Reshaping a minibinder against a Burkholderiales TNase-like protein

The surface in question is a loop and the helix that follows it on a TNase-like domain-containing protein from Burkholderiales. It combines exposed hydrophobic side chains and backbone groups with several basic residues, and is covered by a three-helix binder of 71 residues. Every structure and binding effect described here, however believable, is a computed prediction with no measurement behind it.

Target sequence: MIEAALLCLVVGISDGDTIKVRCADQPQKVIRLAEIDAPEKAQAFGQRSKEMLSTLCFKKQAEIRPSTRDRYGRTVARVICTGTDANAAMVRSGMAWAYTRYLTDPKIQAMEIVAHRERLGLWADANPVPPWEWRKSHSKRS

Starting binder: MEEDFDENDPETQELYRKVLKRLKKLAEHNPEHVDRILEAIEKSENPVEFMKEVMKILEEAEEAEKKKKKR

The binder's first helix runs from the target loop, Arg101 to Thr104, toward target Ile113 and Arg117. Its second helix lies over target Met111 and Val114, and its third meets target Pro106, Lys107 and Ala110. Each trial makes swaps in the incumbent, the best design so far, and is judged against it.

Trial 1. With p.Phe5Leu and p.Arg17Tyr, the design is less likely to bind, by the model. Binder position 5, in a loop, has no steady target contact either way. On helix 1, Tyr17 packs against target Leu103 as arginine does, but its hydrogen bond goes to the backbone of Thr100 instead of Arg101. The rigid ring may suit this loop less well.

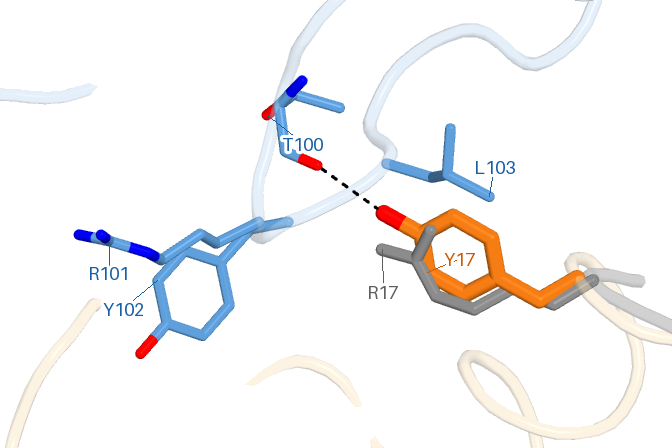
Swap p.Arg17Tyr beside target Thr100 to Leu103, with the old side chain gray, the new one orange and target residues blue. Only one of the repeated predictions is pictured each time, with dashes for its possible hydrogen bonds; some don't hold up in repeat predictions, and the text doesn't count them.

Trial 2. Pairing p.Arg17Tyr with p.Ala27Glu puts the design far behind in the prediction. Binder Ala27, late in helix 1, hydrogen-bonds through its backbone to target Arg117. A nearby glutamate might seem to complement that arginine, yet the model cannot place the variant reliably. Because Tyr17 allows a pose in trial 1, suspicion falls on Glu27 or the combination.

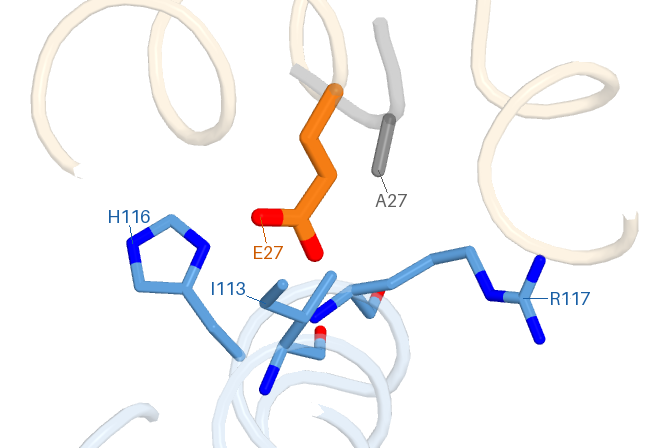
Swap p.Ala27Glu near target Ile113, His116 and Arg117.

Trial 3. The variant carrying p.Ala27Asp and p.Ile41Phe is far less likely to bind, by the model. In helix 2, binder Ile41 packs against target Ala110 and Met111 while its backbone bonds to Lys107. No dependable pose remains. A bulky ring could crowd that site, and aspartate is a poor helix former, but their effects cannot be separated.

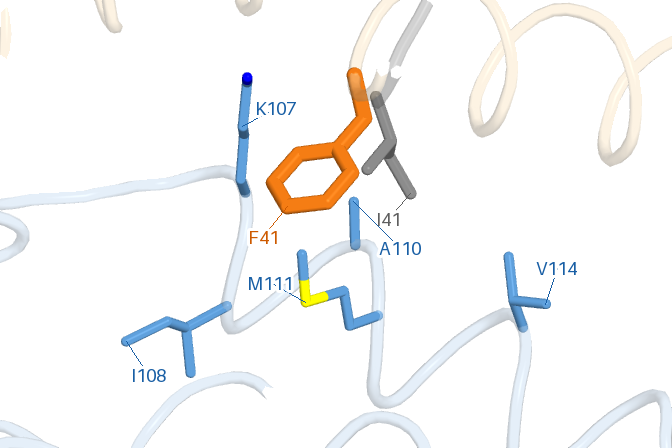
Swap p.Ile41Phe, laid onto the incumbent's pose, near target Lys107, Ala110 and Met111.

Trial 4. Swaps p.Phe5Tyr and p.Ile37Tyr come out far behind in the prediction. Binder Phe5 has no regular partner on the target, whereas Ile37, in helix 2, rests on target Val114. The variant's placement is uncertain, perhaps because tyrosine needs more room than this spot offers.

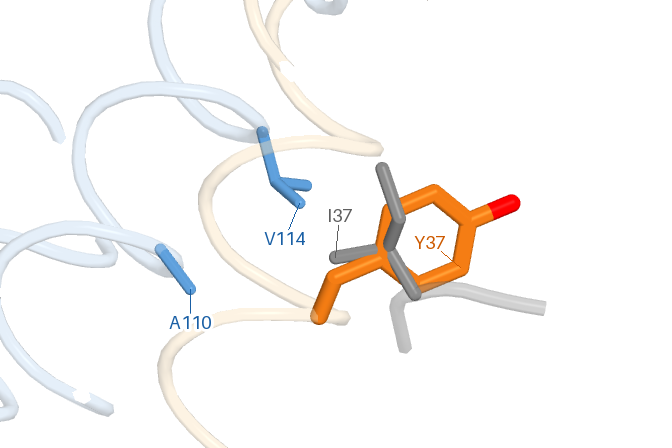
Swap p.Ile37Tyr, laid onto the incumbent's pose, beside target Ala110 and Val114.

Trial 5. With p.Ala27Leu and p.Lys70Ala, the design is more likely to bind, by the model, and becomes the incumbent. Binder Leu27 keeps the backbone bond to target Arg117, while position 70, at the end of helix 3, stays off the interface. Binder Leu20 gains target Ile113, although Val34 and Ile37 loosen from target Val114. Leucine may help seat helix 1, but neither swap is tested alone.

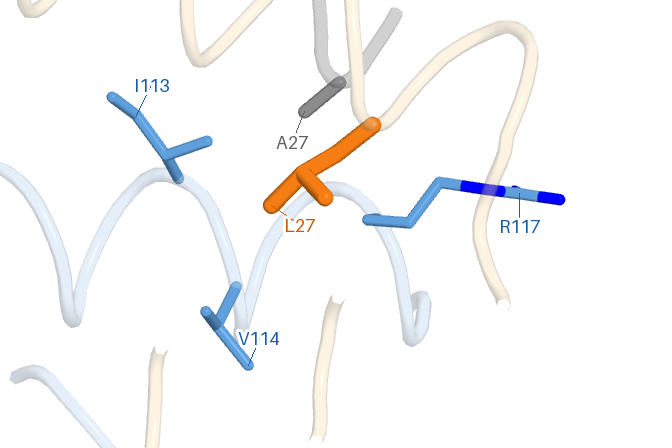
Swap p.Ala27Leu near target Ile113, Val114 and Arg117.

Trial 6. Combining p.Leu27Met and p.Ile41Pro leaves the design far less likely to bind, by the model. These binder positions supply backbone bonds to target Arg117 and Lys107, respectively, and the variant has no trustworthy pose. Methionine is a mild replacement for leucine; proline, which lacks an amide hydrogen and disrupts helices, is the likelier cause.

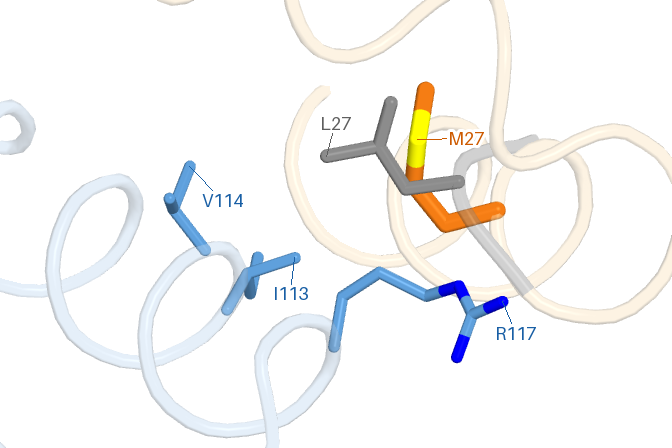
Swap p.Leu27Met, laid onto the incumbent's pose, near target Ile113, Val114 and Arg117.

Trial 7. The pair p.Glu7Pro and p.Gln13Arg comes out far behind in the prediction. Early in helix 1, Pro7 gives up glutamate's contact with target Thr104. Arg13 still touches target Tyr102 but loses glutamine's packing and backbone hydrogen bond with Leu103. Binder Tyr16 and Leu20 also leave target Leu103, suggesting a general loosening from the loop.

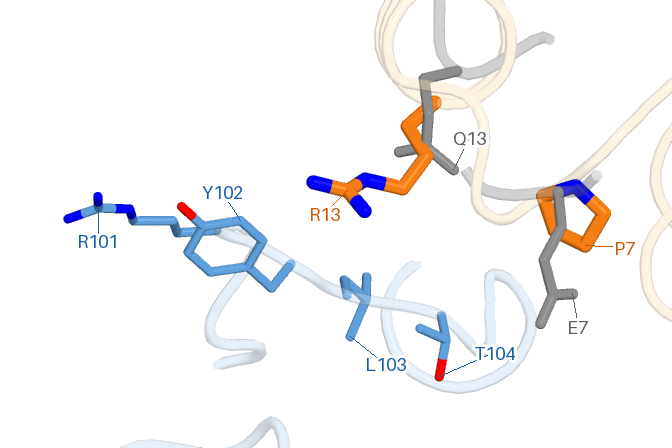
Swaps p.Gln13Arg and p.Glu7Pro beside target Arg101 to Thr104.

Trial 8. Given p.Pro47Arg and p.Phe50Leu, both in helix 3, the design is far less likely to bind, by the model. Arg47 trades proline's packing on target Pro106 for salt bridges to target Glu35 and Asp105 and a hydrogen bond to Thr104, but approaches the like-charged Arg78. Leu50 loses phenylalanine's reach to target Ala110. The pose shifts, and binder Gln13 releases the loop. New salt bridges need not compensate for a disturbed fit.

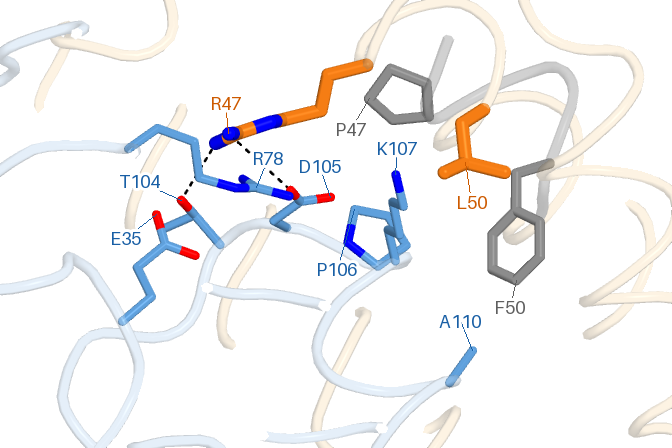
Swaps p.Pro47Arg and p.Phe50Leu near target Glu35, Arg78 and Thr104 to Lys107.

Trial 9. Together, p.Glu7Pro and p.Leu38Ile come out behind in the prediction. This time binder Pro7 keeps target Thr104, although Tyr16 again loses target Leu103. In helix 2, Ile38 retains target Val114 but misses Arg92, which leucine touches. Isoleucine branches closer to the backbone, which may explain the shorter reach.

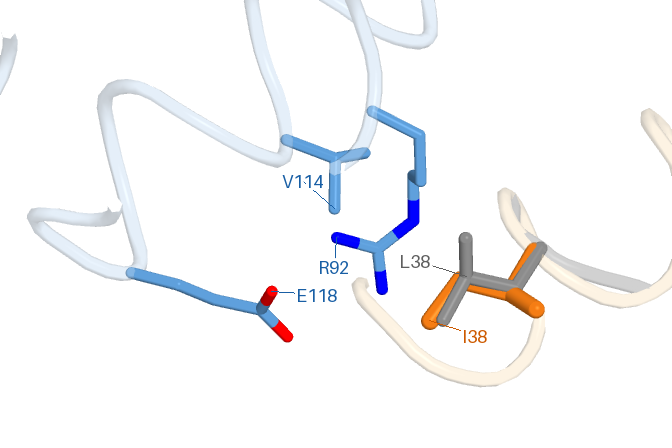
Swap p.Leu38Ile among target Arg92, Val114 and Glu118.

Trial 10. Introducing p.Val34Arg and p.Met51Tyr makes the design far less likely to bind, by the model. Where binder Val34 only grazes the target helix, arginine packs on target Val114 and forms a salt bridge with Glu118. However, Tyr51 in helix 3 loses methionine's contact with target Pro106. Binder Leu20 and Lys24 also leave target Ile113, and Pro31 leaves target Arg117. The lost packing appears to outweigh the charge pair.

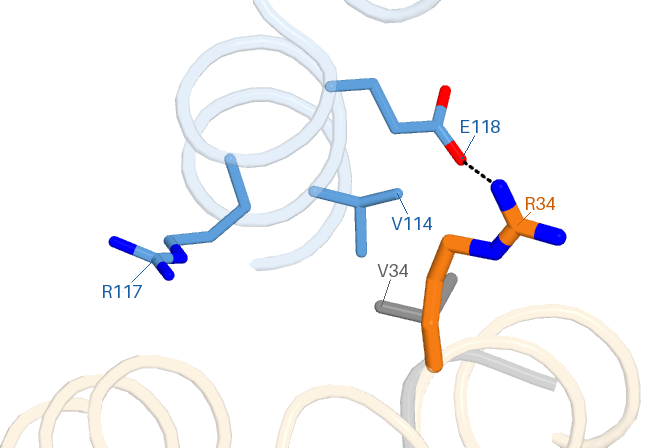
Swap p.Val34Arg beside target Val114, Arg117 and Glu118.

Trial 11. With p.Arg17Lys and p.Phe50Leu, the design falls far behind in the prediction. Binder Lys17 keeps the positive charge but drops the bond to target Arg101's backbone and scarcely reaches Leu103. Binder Leu50 again misses target Ala110, and Tyr16 loses target Pro106. Swaps that look conservative can sacrifice useful shape and hydrogen bonding.

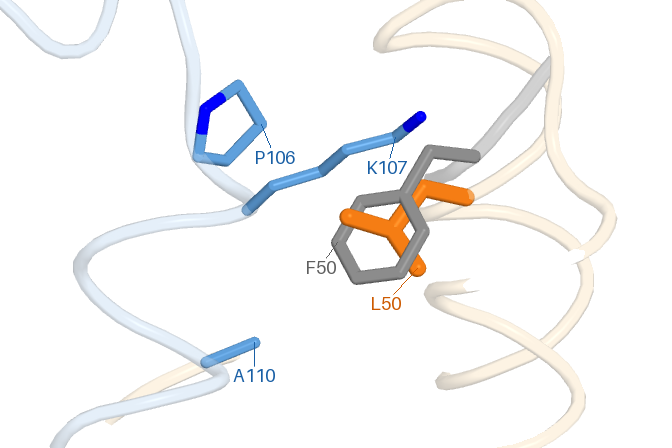
Swap p.Phe50Leu over target Pro106, Lys107 and Ala110.

Trial 12. Swaps p.Lys21Asn and p.Asn46Thr come out about level in the prediction, and the incumbent stays. Binder position 21 in helix 1 and position 46 in a loop make no lasting target contact before or after, consistent with the lack of effect.

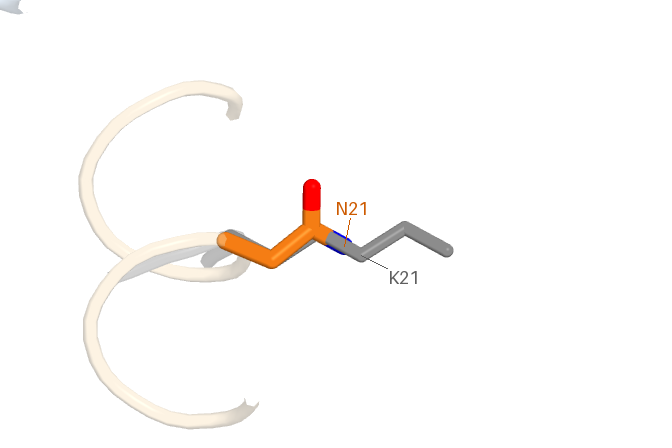
Swap p.Lys21Asn, with no target residue close enough to draw.

Trial 13. A design with p.Glu7Asp and p.Leu20Ala is less likely to bind, by the model. Binder Asp7 preserves the contact with target Thr104. Leu20, midway along helix 1, spans target Leu103, Gln109, Ala110 and Ile113, whereas alanine reaches only Gln109. Binder Gln13 also loses its packing on the loop. Removing a central hydrophobic side chain probably leaves a gap, even though binder Leu23 now touches target Ala110.

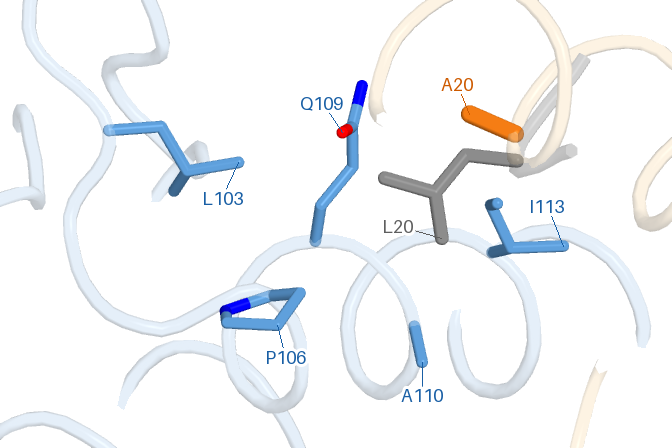
Swap p.Leu20Ala near target Leu103, Gln109, Ala110 and Ile113.

Trial 14. The combination of p.Lys24Val and p.Ile37Lys lands far behind in the prediction. In the incumbent, binder Lys24 packs on target Ile113, and Ile37 brushes target Ala110 and Val114. The variant cannot be positioned with confidence. Valine may be too short at 24, or a charge at 37 may be unwelcome beside nonpolar residues.

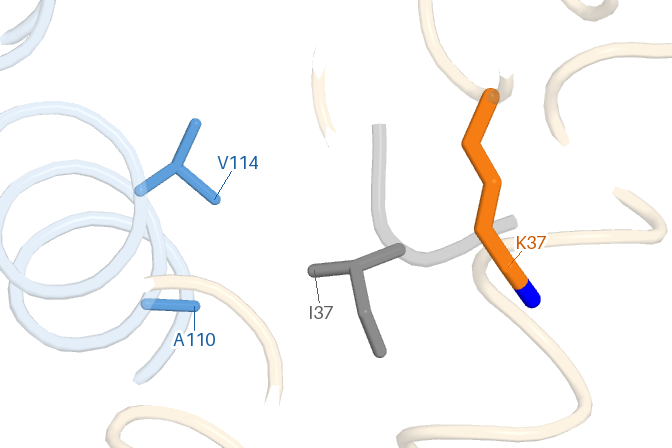
Swap p.Ile37Lys, laid onto the incumbent's pose, beside target Ala110 and Val114.

Trial 15. With p.Asn30His and p.Val34Ile, the design comes out ahead in the prediction and becomes the incumbent. Binder loop position 30 remains without a steady target contact. Ile34, like valine, only skims target Val114, Arg117 and Glu118, while binder Ile41 loses target Ala110. The contacts do not explain the gain, and neither swap can claim it alone.

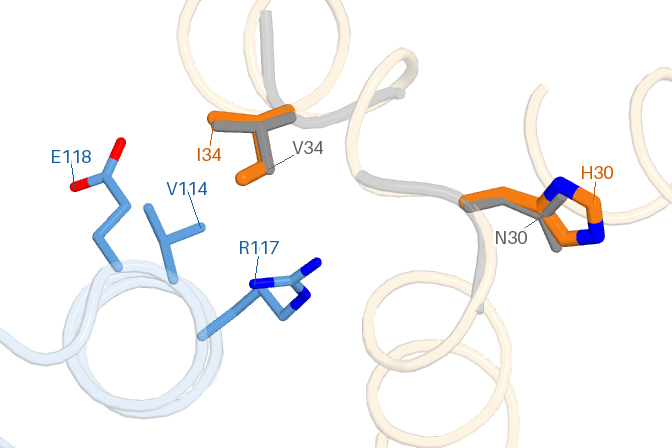
Swaps p.Val34Ile and p.Asn30His near target Val114, Arg117 and Glu118.

Trial 16. Swaps p.Arg17Asn and p.Leu27Lys make the design far less likely to bind, by the model. They alter the binder residues bonded to target Arg101 and Arg117, and no reliable pose emerges. Asparagine may be too short to reach the loop backbone, while lysine could place a positive charge near target Arg117.

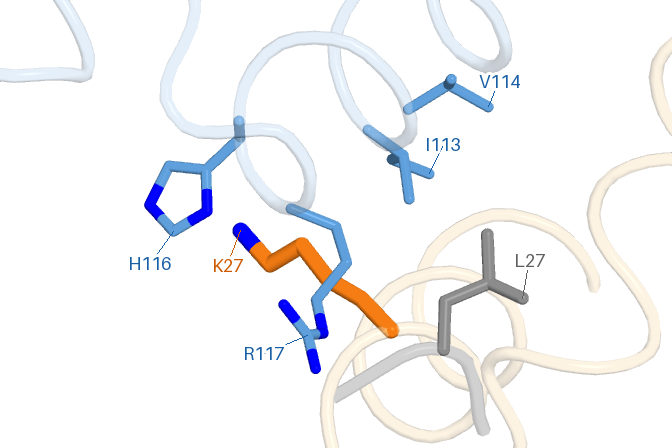
Swap p.Leu27Lys, laid onto the incumbent's pose, near target Ile113, His116 and Arg117.

Trial 17. Carrying p.Glu28Gln and p.Ile37Tyr, the design ends up far behind in the prediction. Binder Glu28 and Ile37 lie only lightly against target Arg117 and Val114, respectively, yet the pose becomes uncertain. The echo of trial 4 points toward Tyr37, whose bulk could disturb either the interface or the binder's own fold.

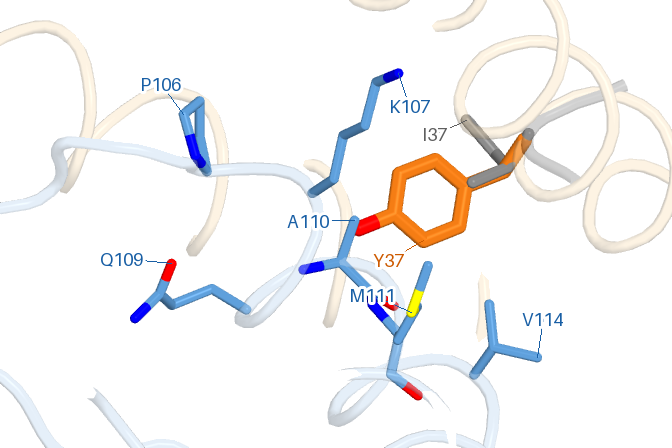
Swap p.Ile37Tyr, laid onto the incumbent's pose, near target Ala110, Met111 and Val114.

Trial 18. With p.Gln13Ile and p.Phe50Leu, the design is far less likely to bind, by the model. Binder Ile13 cannot form glutamine's side-chain hydrogen bond, and it leaves target Tyr102 and Leu103 to graze Thr104. Binder Leu50 holds only target Pro106. The pose shifts, with binder Tyr16 and Arg17 losing target Leu103. Every variant containing Leu50 fares poorly, suggesting the ring matters, though another swap always accompanies it.

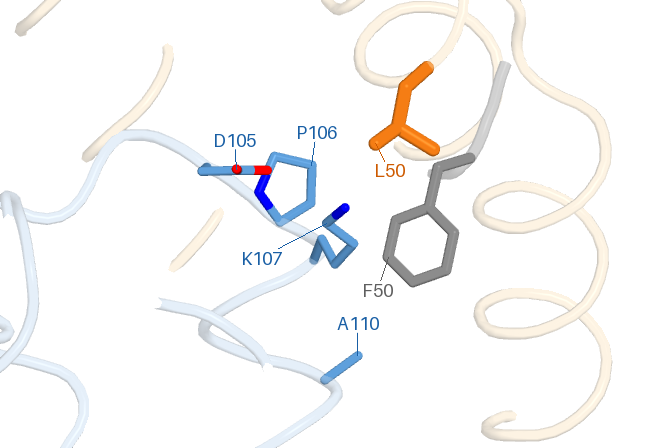
Swap p.Phe50Leu near target Asp105, Pro106, Lys107 and Ala110.

Trial 19. Swaps p.Lys24His and p.Ile37Leu come out behind in the prediction. Binder His24 keeps target Ile113 and adds His116, while Leu37 packs more firmly on target Val114. At the other end of the interface, binder Gln13 loses its hydrogen bond and packing with the target loop. The gains along the helix may come at the loop's expense.

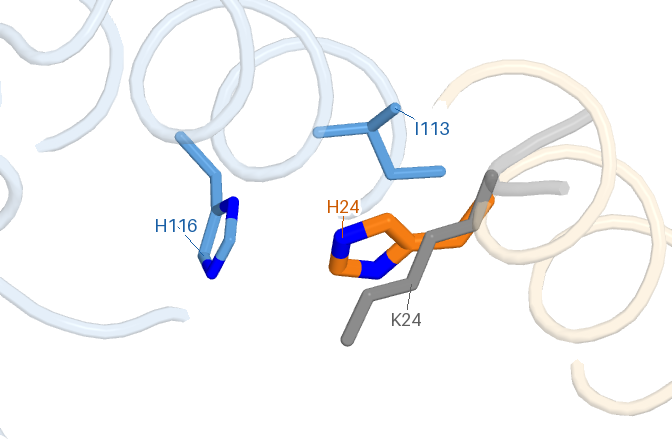
Swap p.Lys24His beside target Ile113 and His116.

The best design is the incumbent from trial 15, carrying p.Ala27Leu, p.Asn30His, p.Val34Ile and p.Lys70Ala. It comes out far ahead of the start in the prediction, with a confidently modelled interface.

Final binder: MEEDFDENDPETQELYRKVLKRLKKLLEHHPEHIDRILEAIEKSENPVEFMKEVMKILEEAEEAEKKKKAR

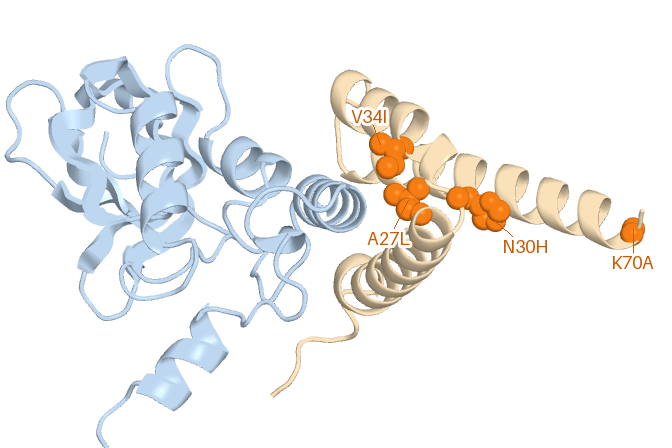
The whole final complex, with the target pale blue, the binder pale orange and side chains that differ from the start as orange spheres.

The predictions favor a binder that holds the target's loop and helix together. At the loop, they favor Gln13 and Arg17, polar side chains able to reach the backbone of target Leu103 and Arg101, with Tyr16 packing alongside. In the middle, they favor a substantial hydrophobic residue, Leu20, bridging target Leu103 and Ile113, and an aromatic Phe50 over target Pro106, Lys107 and Ala110, flanked by Pro47 and Met51.

Along the target helix, binder Leu23 and Lys24 cover target Ile113, Leu38 reaches target Val114 and Arg92, and Ile41 packs on target Met111. Binder backbone at 27 bonds to target Arg117, and at 41 and 44 to target Lys107. Leucine at binder position 27 and isoleucine at 34 and 37 suggest a preference for moderate aliphatic side chains here.

Since swaps come in pairs, the cautions are inferences. The predictions disfavor charge at binder position 27, tyrosine or lysine at 37, proline or phenylalanine at 41, smaller side chains at 20 and 50, and new salt bridges or packing gained at the cost of the existing fit.